The binder, an antibody Fv, covered a mostly helical surface of the FliG C-terminal domain from Leptospira. The site combined a hydrophobic patch with nearby charged side chains, and took in loops at both ends of the target chain.

Target: MSQEEDEELTLKSFEELSFFDNLALHYLCNETPPQTLALAFMVGDKKVCGSMLGVLEPKRRAFVHDLMTKQQDMPIEKKHAAAQGLLIIAEGLITRKLIRKQGKFYFGTERQ

Starting design: VH: QITLKESGPTLVKPTQTLTLTCTVSGFLSPKRAFHWIRQPPGKALEWLGVIELFLINTYNAAFMSRLTITKDNSKNQVVLTMNNMDPVDTATYYCARSTLALRFFDYWGQGTLVTVSS VL: DIQMTQSPSSLSASVGDRVTITCKASQDVYYKLAWYQQKPGKAPKLLIYDASSLQTGVPDRFSGSGYGTDFTFTISSLQPEDIATYFCQQYTSFPPTFGQGTKLEIK

In silico complex, binder last:
Amino acid sequence: MSQEEDEELTLKSFEELSFFDNLALHYLCNETPPQTLALAFMVGDKKVCGSMLGVLEPKRRAFVHDLMTKQQDMPIEKKHAAAQGLLIIAEGLITRKLIRKQGKFYFGTERQ
Amino acid sequence: QITLKESGPTLVKPTQTLTLTCTVSGFLSPKRAFHWIRQPPGKALEWLGVIELFLINTYNAAFMSRLTITKDNSKNQVVLTMNNMDPVDTATYYCARSTLALRFFDYWGQGTLVTVSS
Amino acid sequence: DIQMTQSPSSLSASVGDRVTITCKASQDVYYKLAWYQQKPGKAPKLLIYDASSLQTGVPDRFSGSGYGTDFTFTISSLQPEDIATYFCQQYTSFPPTFGQGTKLEIK
Repeated sequence: MSQEEDEELTLKSFEELSFFDNLALHYLCNETPPQTLALAFMVGDKKVCGSMLGVLEPKRRAFVHDLMTKQQDMPIEKKHAAAQGLLIIAEGLITRKLIRKQGKFYFGTERQ
Repeated sequence: QITLKESGPTLVKPTQTLTLTCTVSGFLSPKRAFHWIRQPPGKALEWLGVIELFLINTYNAAFMSRLTITKDNSKNQVVLTMNNMDPVDTATYYCARSTLALRFFDYWGQGTLVTVSS
Repeated sequence: DIQMTQSPSSLSASVGDRVTITCKASQDVYYKLAWYQQKPGKAPKLLIYDASSLQTGVPDRFSGSGYGTDFTFTISSLQPEDIATYFCQQYTSFPPTFGQGTKLEIK
């Protein structure tokens, strides 16, 4: 499972999520609290955020949009912290082998 | 190796406020979350709440009106405060660690039994 | 809250036996299910996470399976040191919730 020491993240920037396939993005969205998604989407790369919104179920997507509106006035520091949190969650999925890196691309692992 | 140790009173009178401290060996990592979980004698574990650096603190709705979790990075401590204790709150209280946003617990403290009685 | 129901509530088995414990969630929890071992007077110890992934340092006689609402925990060959209470726990939604436990004894 996780290491005892702080490790350098494999993912260095939010934009690396653009190399995630749809199943990987689905796992990431499913494990991320919607409040965190909404905050991160306010400061994250626009194309990545669009892809992540696209893998959400319609009802959950609408909820995240509503949270983005309601959380618009949150401090910018909190929005950037949420984006960092998203990368940490993605790193956890890689460590748990729900997402596997192959070259520069990341693929979700089939479950069921 | 990481260790968690709960400390605080073992006997509390009804209506009093409980304060428990979890001392974490080493550094409070921003990649980790710290939780309070309790186990009434002979009963299932009950999750109380979590503190995370990059996320909003979350509390179990059943306790949130009287529950606060804070942290002190300089002392590597996570602190539970629970107001208006009642005999039904008698339980072993654990602090536990997870990765960020995940709510399964890879390390647990030894636990501390808190008895609430006159 | 998602209710976690374990079966059986207790069981007795011999060393070497295959032991199976089930856990049923009141709602879909997908793969987000963990299993713990708790010995008397001790904190729980994580055995399995994500329904089937074995925690580092846990013997491979322990295993888990399932997805959705129905989950199974298995000890392939029971050992004397496996006397404990075993719990499932979901972490799909807040609050995370625990099964009531299954007390395992050696006959």

None of the variants ranked here was made or assayed, so all structures and binding effects are predictions. Binder residues are marked VH or VL, and unmarked ones belong to the target. Numbering is sequential along each chain rather than following an antibody scheme.

In silico, the first substitution, VH I56→P, raised affinity for the target. Neither residue kept a steady target contact from this CDR-H2 position, so the contacts did not explain the gain. Proline restricts the backbone and may have steadied the loop. The substitution was carried forward.

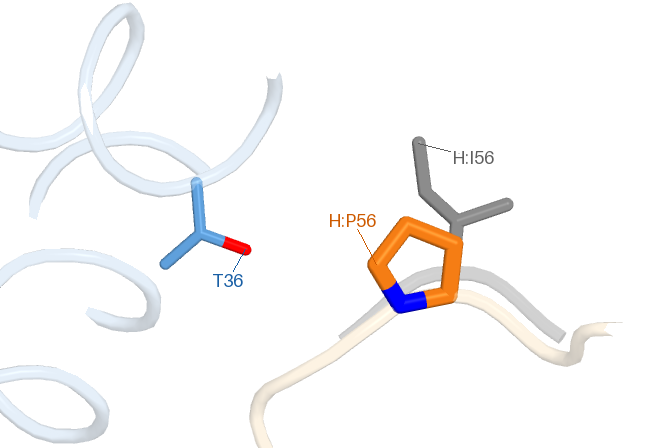
VH I56→P near target T36, with the old side chain in gray, the new one in orange and the target in blue. Throughout, dashed lines are the polar contacts of just the one model drawn; only those that persist from model to model count as bonds in the text.

For VL K32→H, the takeaway was that predicted binding deteriorated sharply. The CDR-L1 lysine had rested against E31, while the variant could not be placed reliably on the target. Histidine is shorter and mostly uncharged, probably a poor match for that glutamate. Lysine stayed.

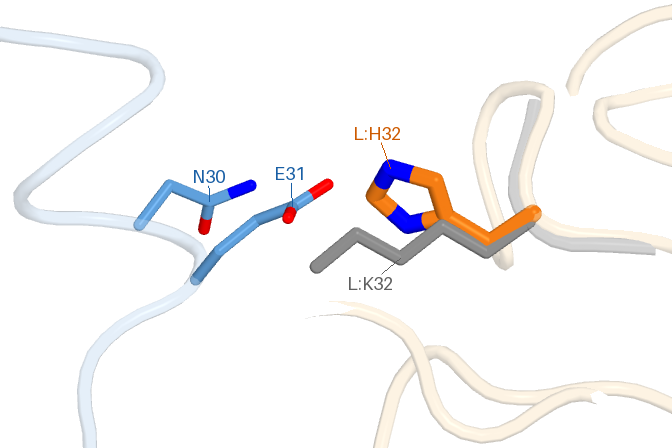
VL K32→H laid onto the earlier design's pose, beside target N30 and E31.

Applied together, VH F104→D, D106→S and Y107→V were predicted to be highly detrimental to binding. In CDR-H3, VH F104 had lain against M1, while the other two only grazed the target's N-terminus. No dependable complex emerged, and the set was dropped. Trading an aromatic ring for a charge may have hurt, but no substitution was tried alone.

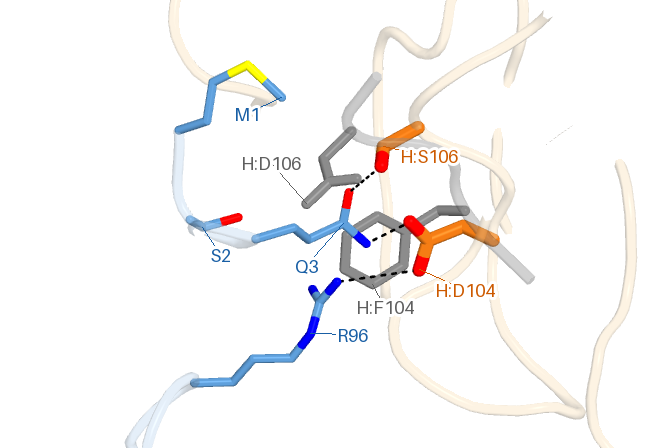
VH F104→D and D106→S, with target M1, S2, Q3 and R96.

In silico, combining VH L55→Q, VH Y107→T and VL Q55→Y lowered affinity greatly. VH L55 had contacted T36, VH Y107 had brushed Q3 and E4, and VL Q55 had touched M1 and hydrogen-bonded to its backbone. The variant's placement was too uncertain to show which loss mattered, and none of the three was kept.

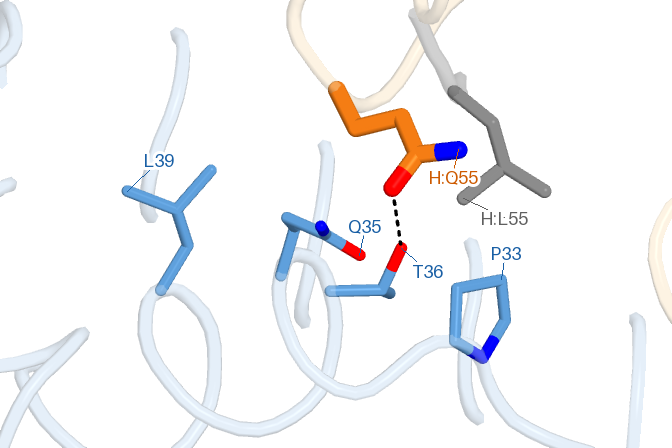
VH L55→Q, with target P33, Q35, T36 and L39.

The takeaway for VH F54→M was that predicted binding held steady. The CDR-H2 phenylalanine had covered A81, Q84, G85 and I88 along one helix, whereas methionine only skimmed A81, A82 and G85. The ring therefore seemed less important than its contacts suggested. The best design so far was unchanged.

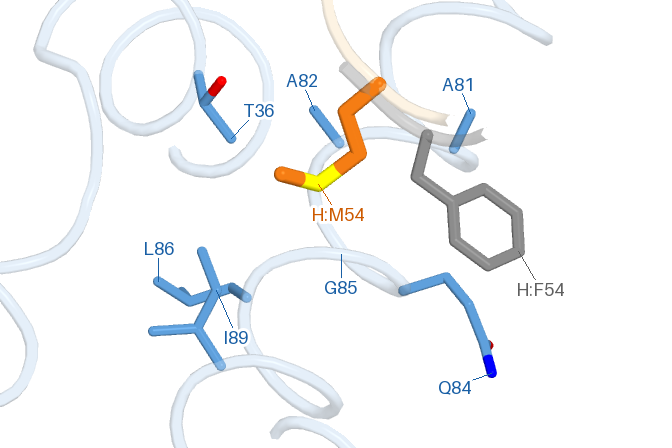
VH F54→M, with target residues including A81, A82, Q84 and G85.

Applied to this binder, VH T99→W was predicted to be highly beneficial for binding. The CDR-H3 threonine had scarcely reached M1. Tryptophan lay against M1, I88, E91 and G92 and hydrogen-bonded to the backbone of I88, while VH K31 gained a salt bridge with E91. A glycine such as G92 leaves room on a helix surface, and the broad indole probably filled it while also supplying a hydrogen-bond donor. This became the best design so far.

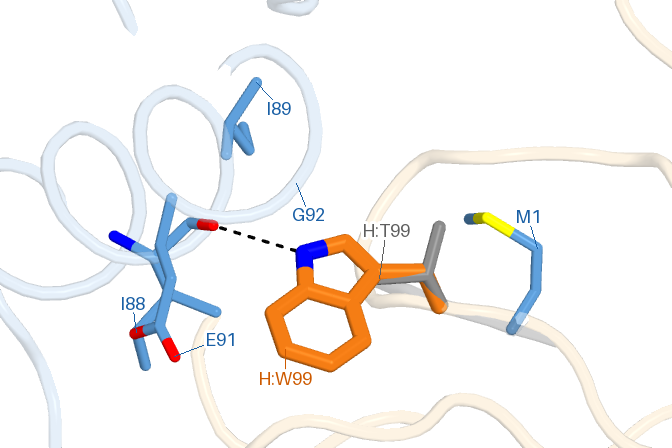
VH T99→W, with target M1, I88, I89, E91 and G92.

In silico, VH K31→G with VL Y49→G and VL T56→Q reduced affinity by a wide margin. The CDR-H1 lysine had touched D6, E7, I88 and E91, with a hydrogen bond to the E7 backbone and the salt bridge to E91. Glycine kept only a faint contact with I88. VL position 49 lost its contact with R96, and VL position 56 had no steady contact either way. The two glycines were the likeliest causes, though their effects were not separated. The set was discarded.

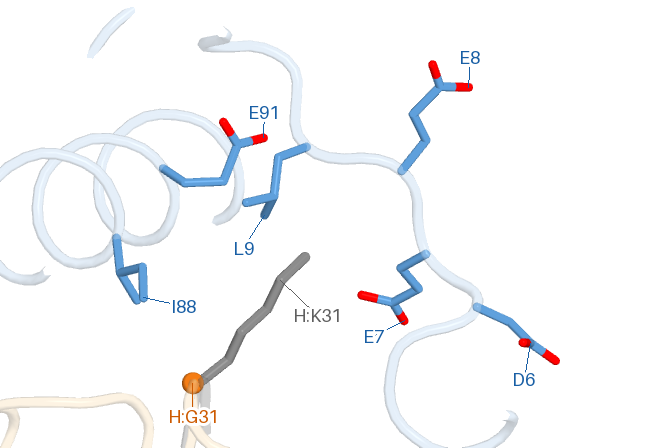
VH K31→G, with target D6, E7, E8, L9, I88 and E91.

For VL Y49→V alone, the upshot was that predicted binding deteriorated. This framework tyrosine had leaned on R96, and valine made no lasting target contact. An aromatic ring can lie along an arginine side chain, which valine was probably too short to reach. Tyrosine was retained.

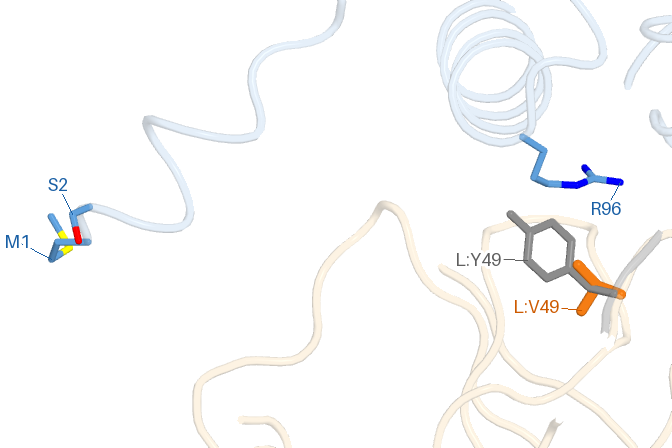
VL Y49→V, with target M1, S2 and R96.

Applied to the best design so far, VH F27→H was predicted to be neutral for binding. The CDR-H1 phenylalanine had no stable target contact in that design, and histidine only grazed D6. With apparently little at stake here, the substitution was left behind.

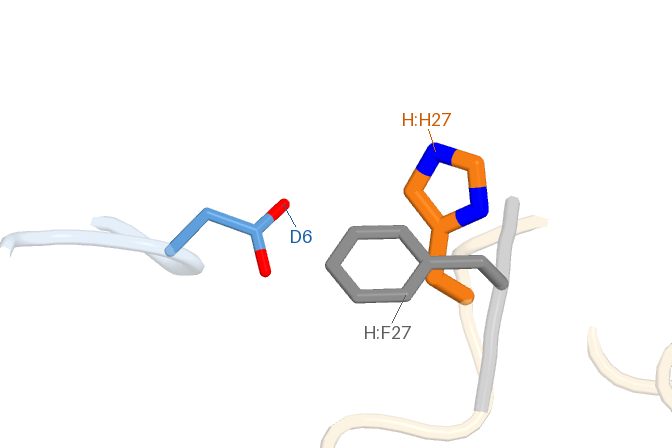
VH F27→H beside target D6.

In silico, VH P30→I left affinity about the same. Isoleucine settled against I88, which the CDR-H1 proline had only brushed. VH L100 also gained contact with I89 and VH A101 with P33, but VH K31 lost its salt bridge to E91. These changes may have cancelled out, and proline stayed.

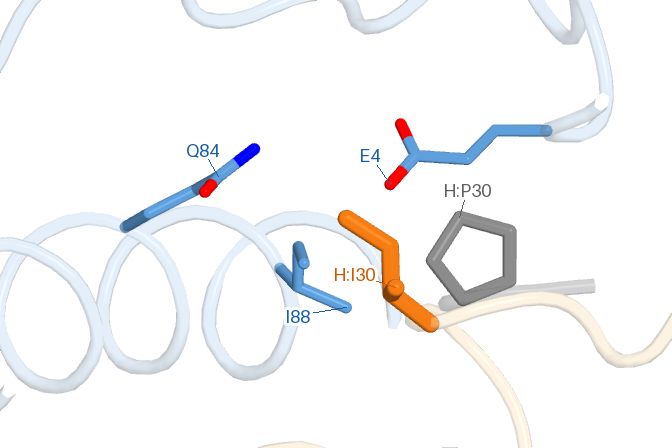
VH P30→I, with target E4, Q84 and I88.

The takeaway for VL S52→E, Q55→Y and T56→Q, all in CDR-L2, was that predicted binding deteriorated severely. VL position 52 exchanged a hydrogen bond to R111 for packing and a salt bridge. VL position 55 lost its hydrogen bond to the M1 backbone, VL Q56 just reached S2, and VH F104 came away from R96. The new salt bridge evidently did not offset the other changes, and the set was dropped.

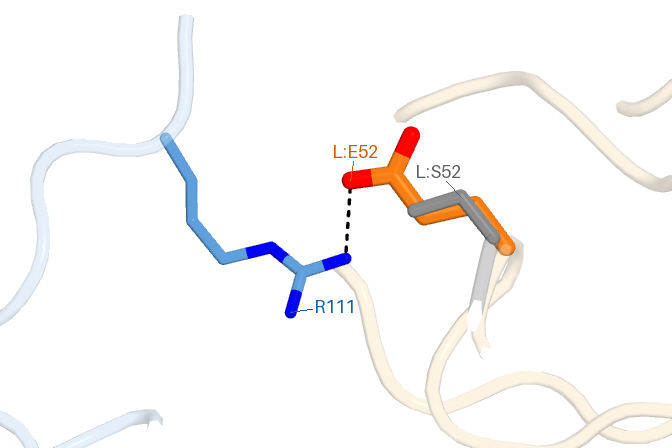
VL S52→E beside target R111.

Applied as a group, VH W99→Y, VL D50→M and VL Q55→L were predicted to be very damaging to binding. They replaced the tryptophan over I88 and G92, the aspartate salt-bridged to R96, and the glutamine hydrogen-bonded to the M1 backbone. Methionine and leucine side chains cannot make those polar interactions, and tyrosine offers a smaller ring. The variant had no trustworthy modelled complex, the blame could not be apportioned, and nothing was kept.

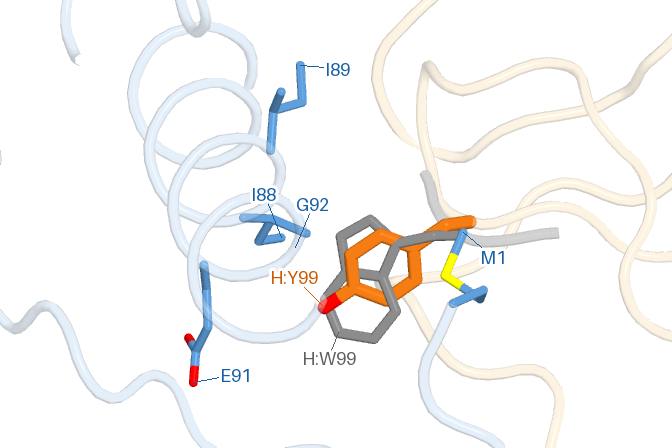
VH W99→Y, with target M1, I88, I89, E91 and G92.

In silico, VH F54→L, VH L100→F and VL F94→T together raised affinity. In CDR-H3, VH F100 kept the leucine's contacts with G85 and I88 and added I89. VH L54 retained only Q84 of the phenylalanine's partners, and VH P30 now rested on I88. VL position 94 had no steady contact before or after. Fuller coverage of the two target isoleucines was a plausible reason, although no substitution was isolated. All three were carried forward.

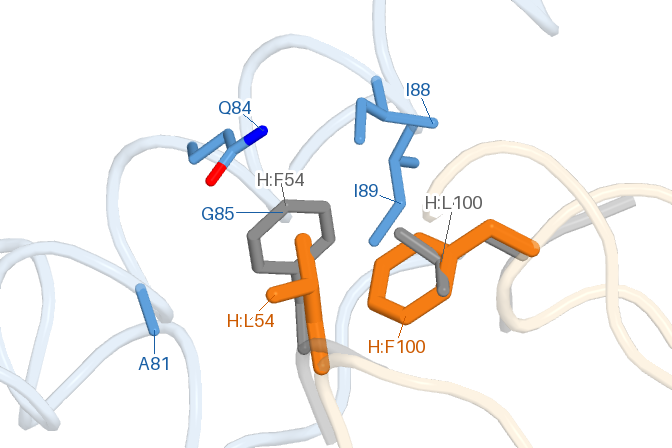
VH F54→L and L100→F, with target A81, Q84, G85, I88 and I89.

For VH P30→E, the takeaway was that predicted binding held steady. Proline's contact with I88 gave way to a hydrogen bond from glutamate to Q84, seemingly an even trade. The substitution was not adopted.

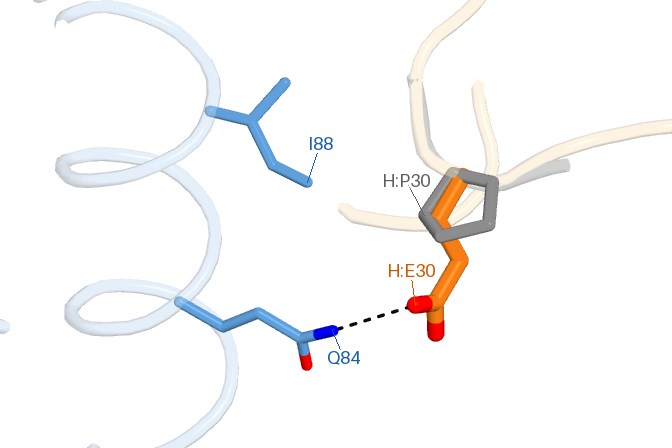
VH P30→E, with target Q84 and I88.

Applied to this binder, VL K32→R was predicted to be neutral for binding. Arginine preserved the lysine's hydrogen bond to the N30 backbone and formed a salt bridge with E31, which lysine had simply rested against. Alongside the histidine trial, this suggested that either long, positive side chain would serve. Lysine remained.

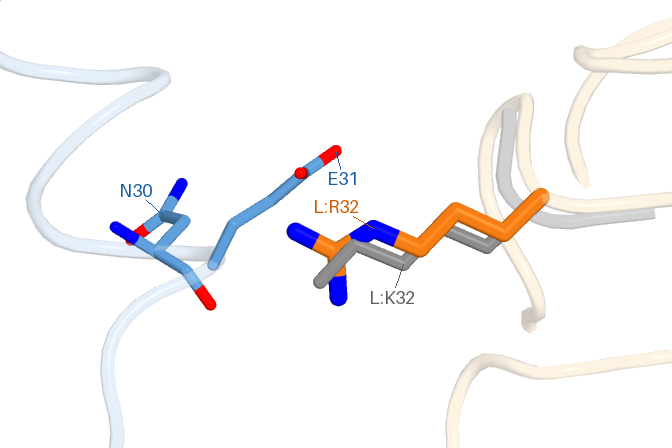
VL K32→R, with target N30 and E31.

In silico, VL Y31→W did not appreciably alter affinity. Both rings lay against Y27 and L98. Tryptophan added contact with R111, but the tyrosine's hydrogen bond to E31 disappeared, as did the one from VL S52 to R111. Extra packing may have balanced the lost bonds, and tyrosine stayed.

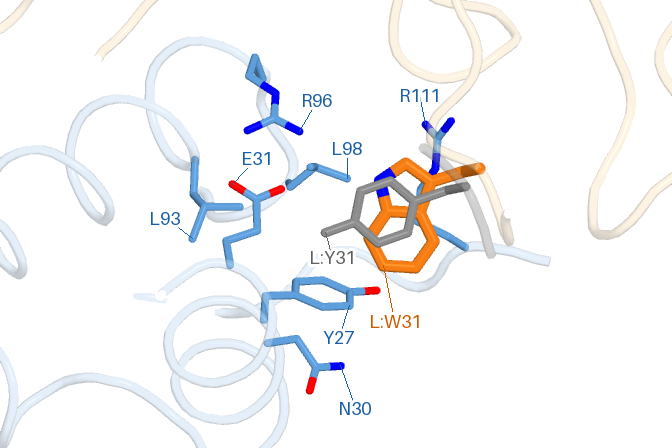
VL Y31→W, with target residues including Y27, E31, L98 and R111.

The best design overall carried VH F54→L, I56→P, T99→W and L100→F, together with VL F94→T. Its predicted binding ranked far above that of the starting design, and its interface was modelled with confidence.

Final design: VH: QITLKESGPTLVKPTQTLTLTCTVSGFLSPKRAFHWIRQPPGKALEWLGVIELLLPNTYNAAFMSRLTITKDNSKNQVVLTMNNMDPVDTATYYCARSWFALRFFDYWGQGTLVTVSS VL: DIQMTQSPSSLSASVGDRVTITCKASQDVYYKLAWYQQKPGKAPKLLIYDASSLQTGVPDRFSGSGYGTDFTFTISSLQPEDIATYFCQQYTSTPPTFGQGTKLEIK

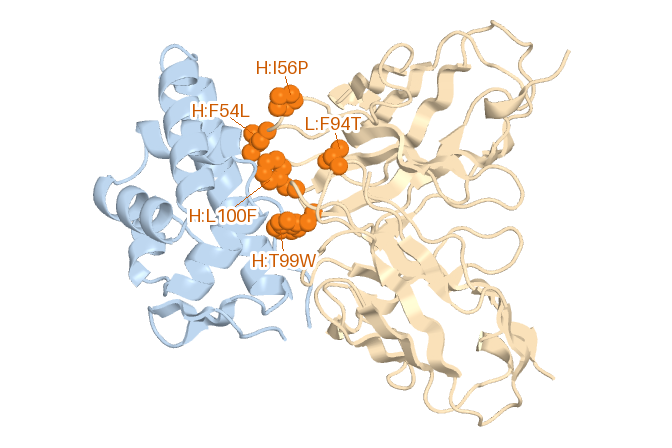
The whole final complex, with the target in pale blue, the binder in pale orange and the side chains that differ from the start as orange spheres.

The predictions favored large aromatic side chains from CDR-H3 over the target helix spanning G85 to G92. Tryptophan at VH 99 had the clearest support, while phenylalanine at VH 100 was supported only in combination. Proline was preferred to isoleucine at VH 56, despite making no steady contact. Around the hydrophobic patch, the best model matched charges, with VH K31 at E91, VL D50 at R96, and a long, positive VL 32 side chain near E31. It also placed the rings of VL Y49 and VH F104 against R96, and an aromatic VL 31 against Y27 and L98. VH 27, 30 and 54 tolerated the substitutions tried.

The predictions disfavored histidine at VL 32 and a small side chain at VL 49. Combinations that replaced VH K31, F104 or Y107, or VL D50 or Q55, also fared badly, although the individual costs remained unknown.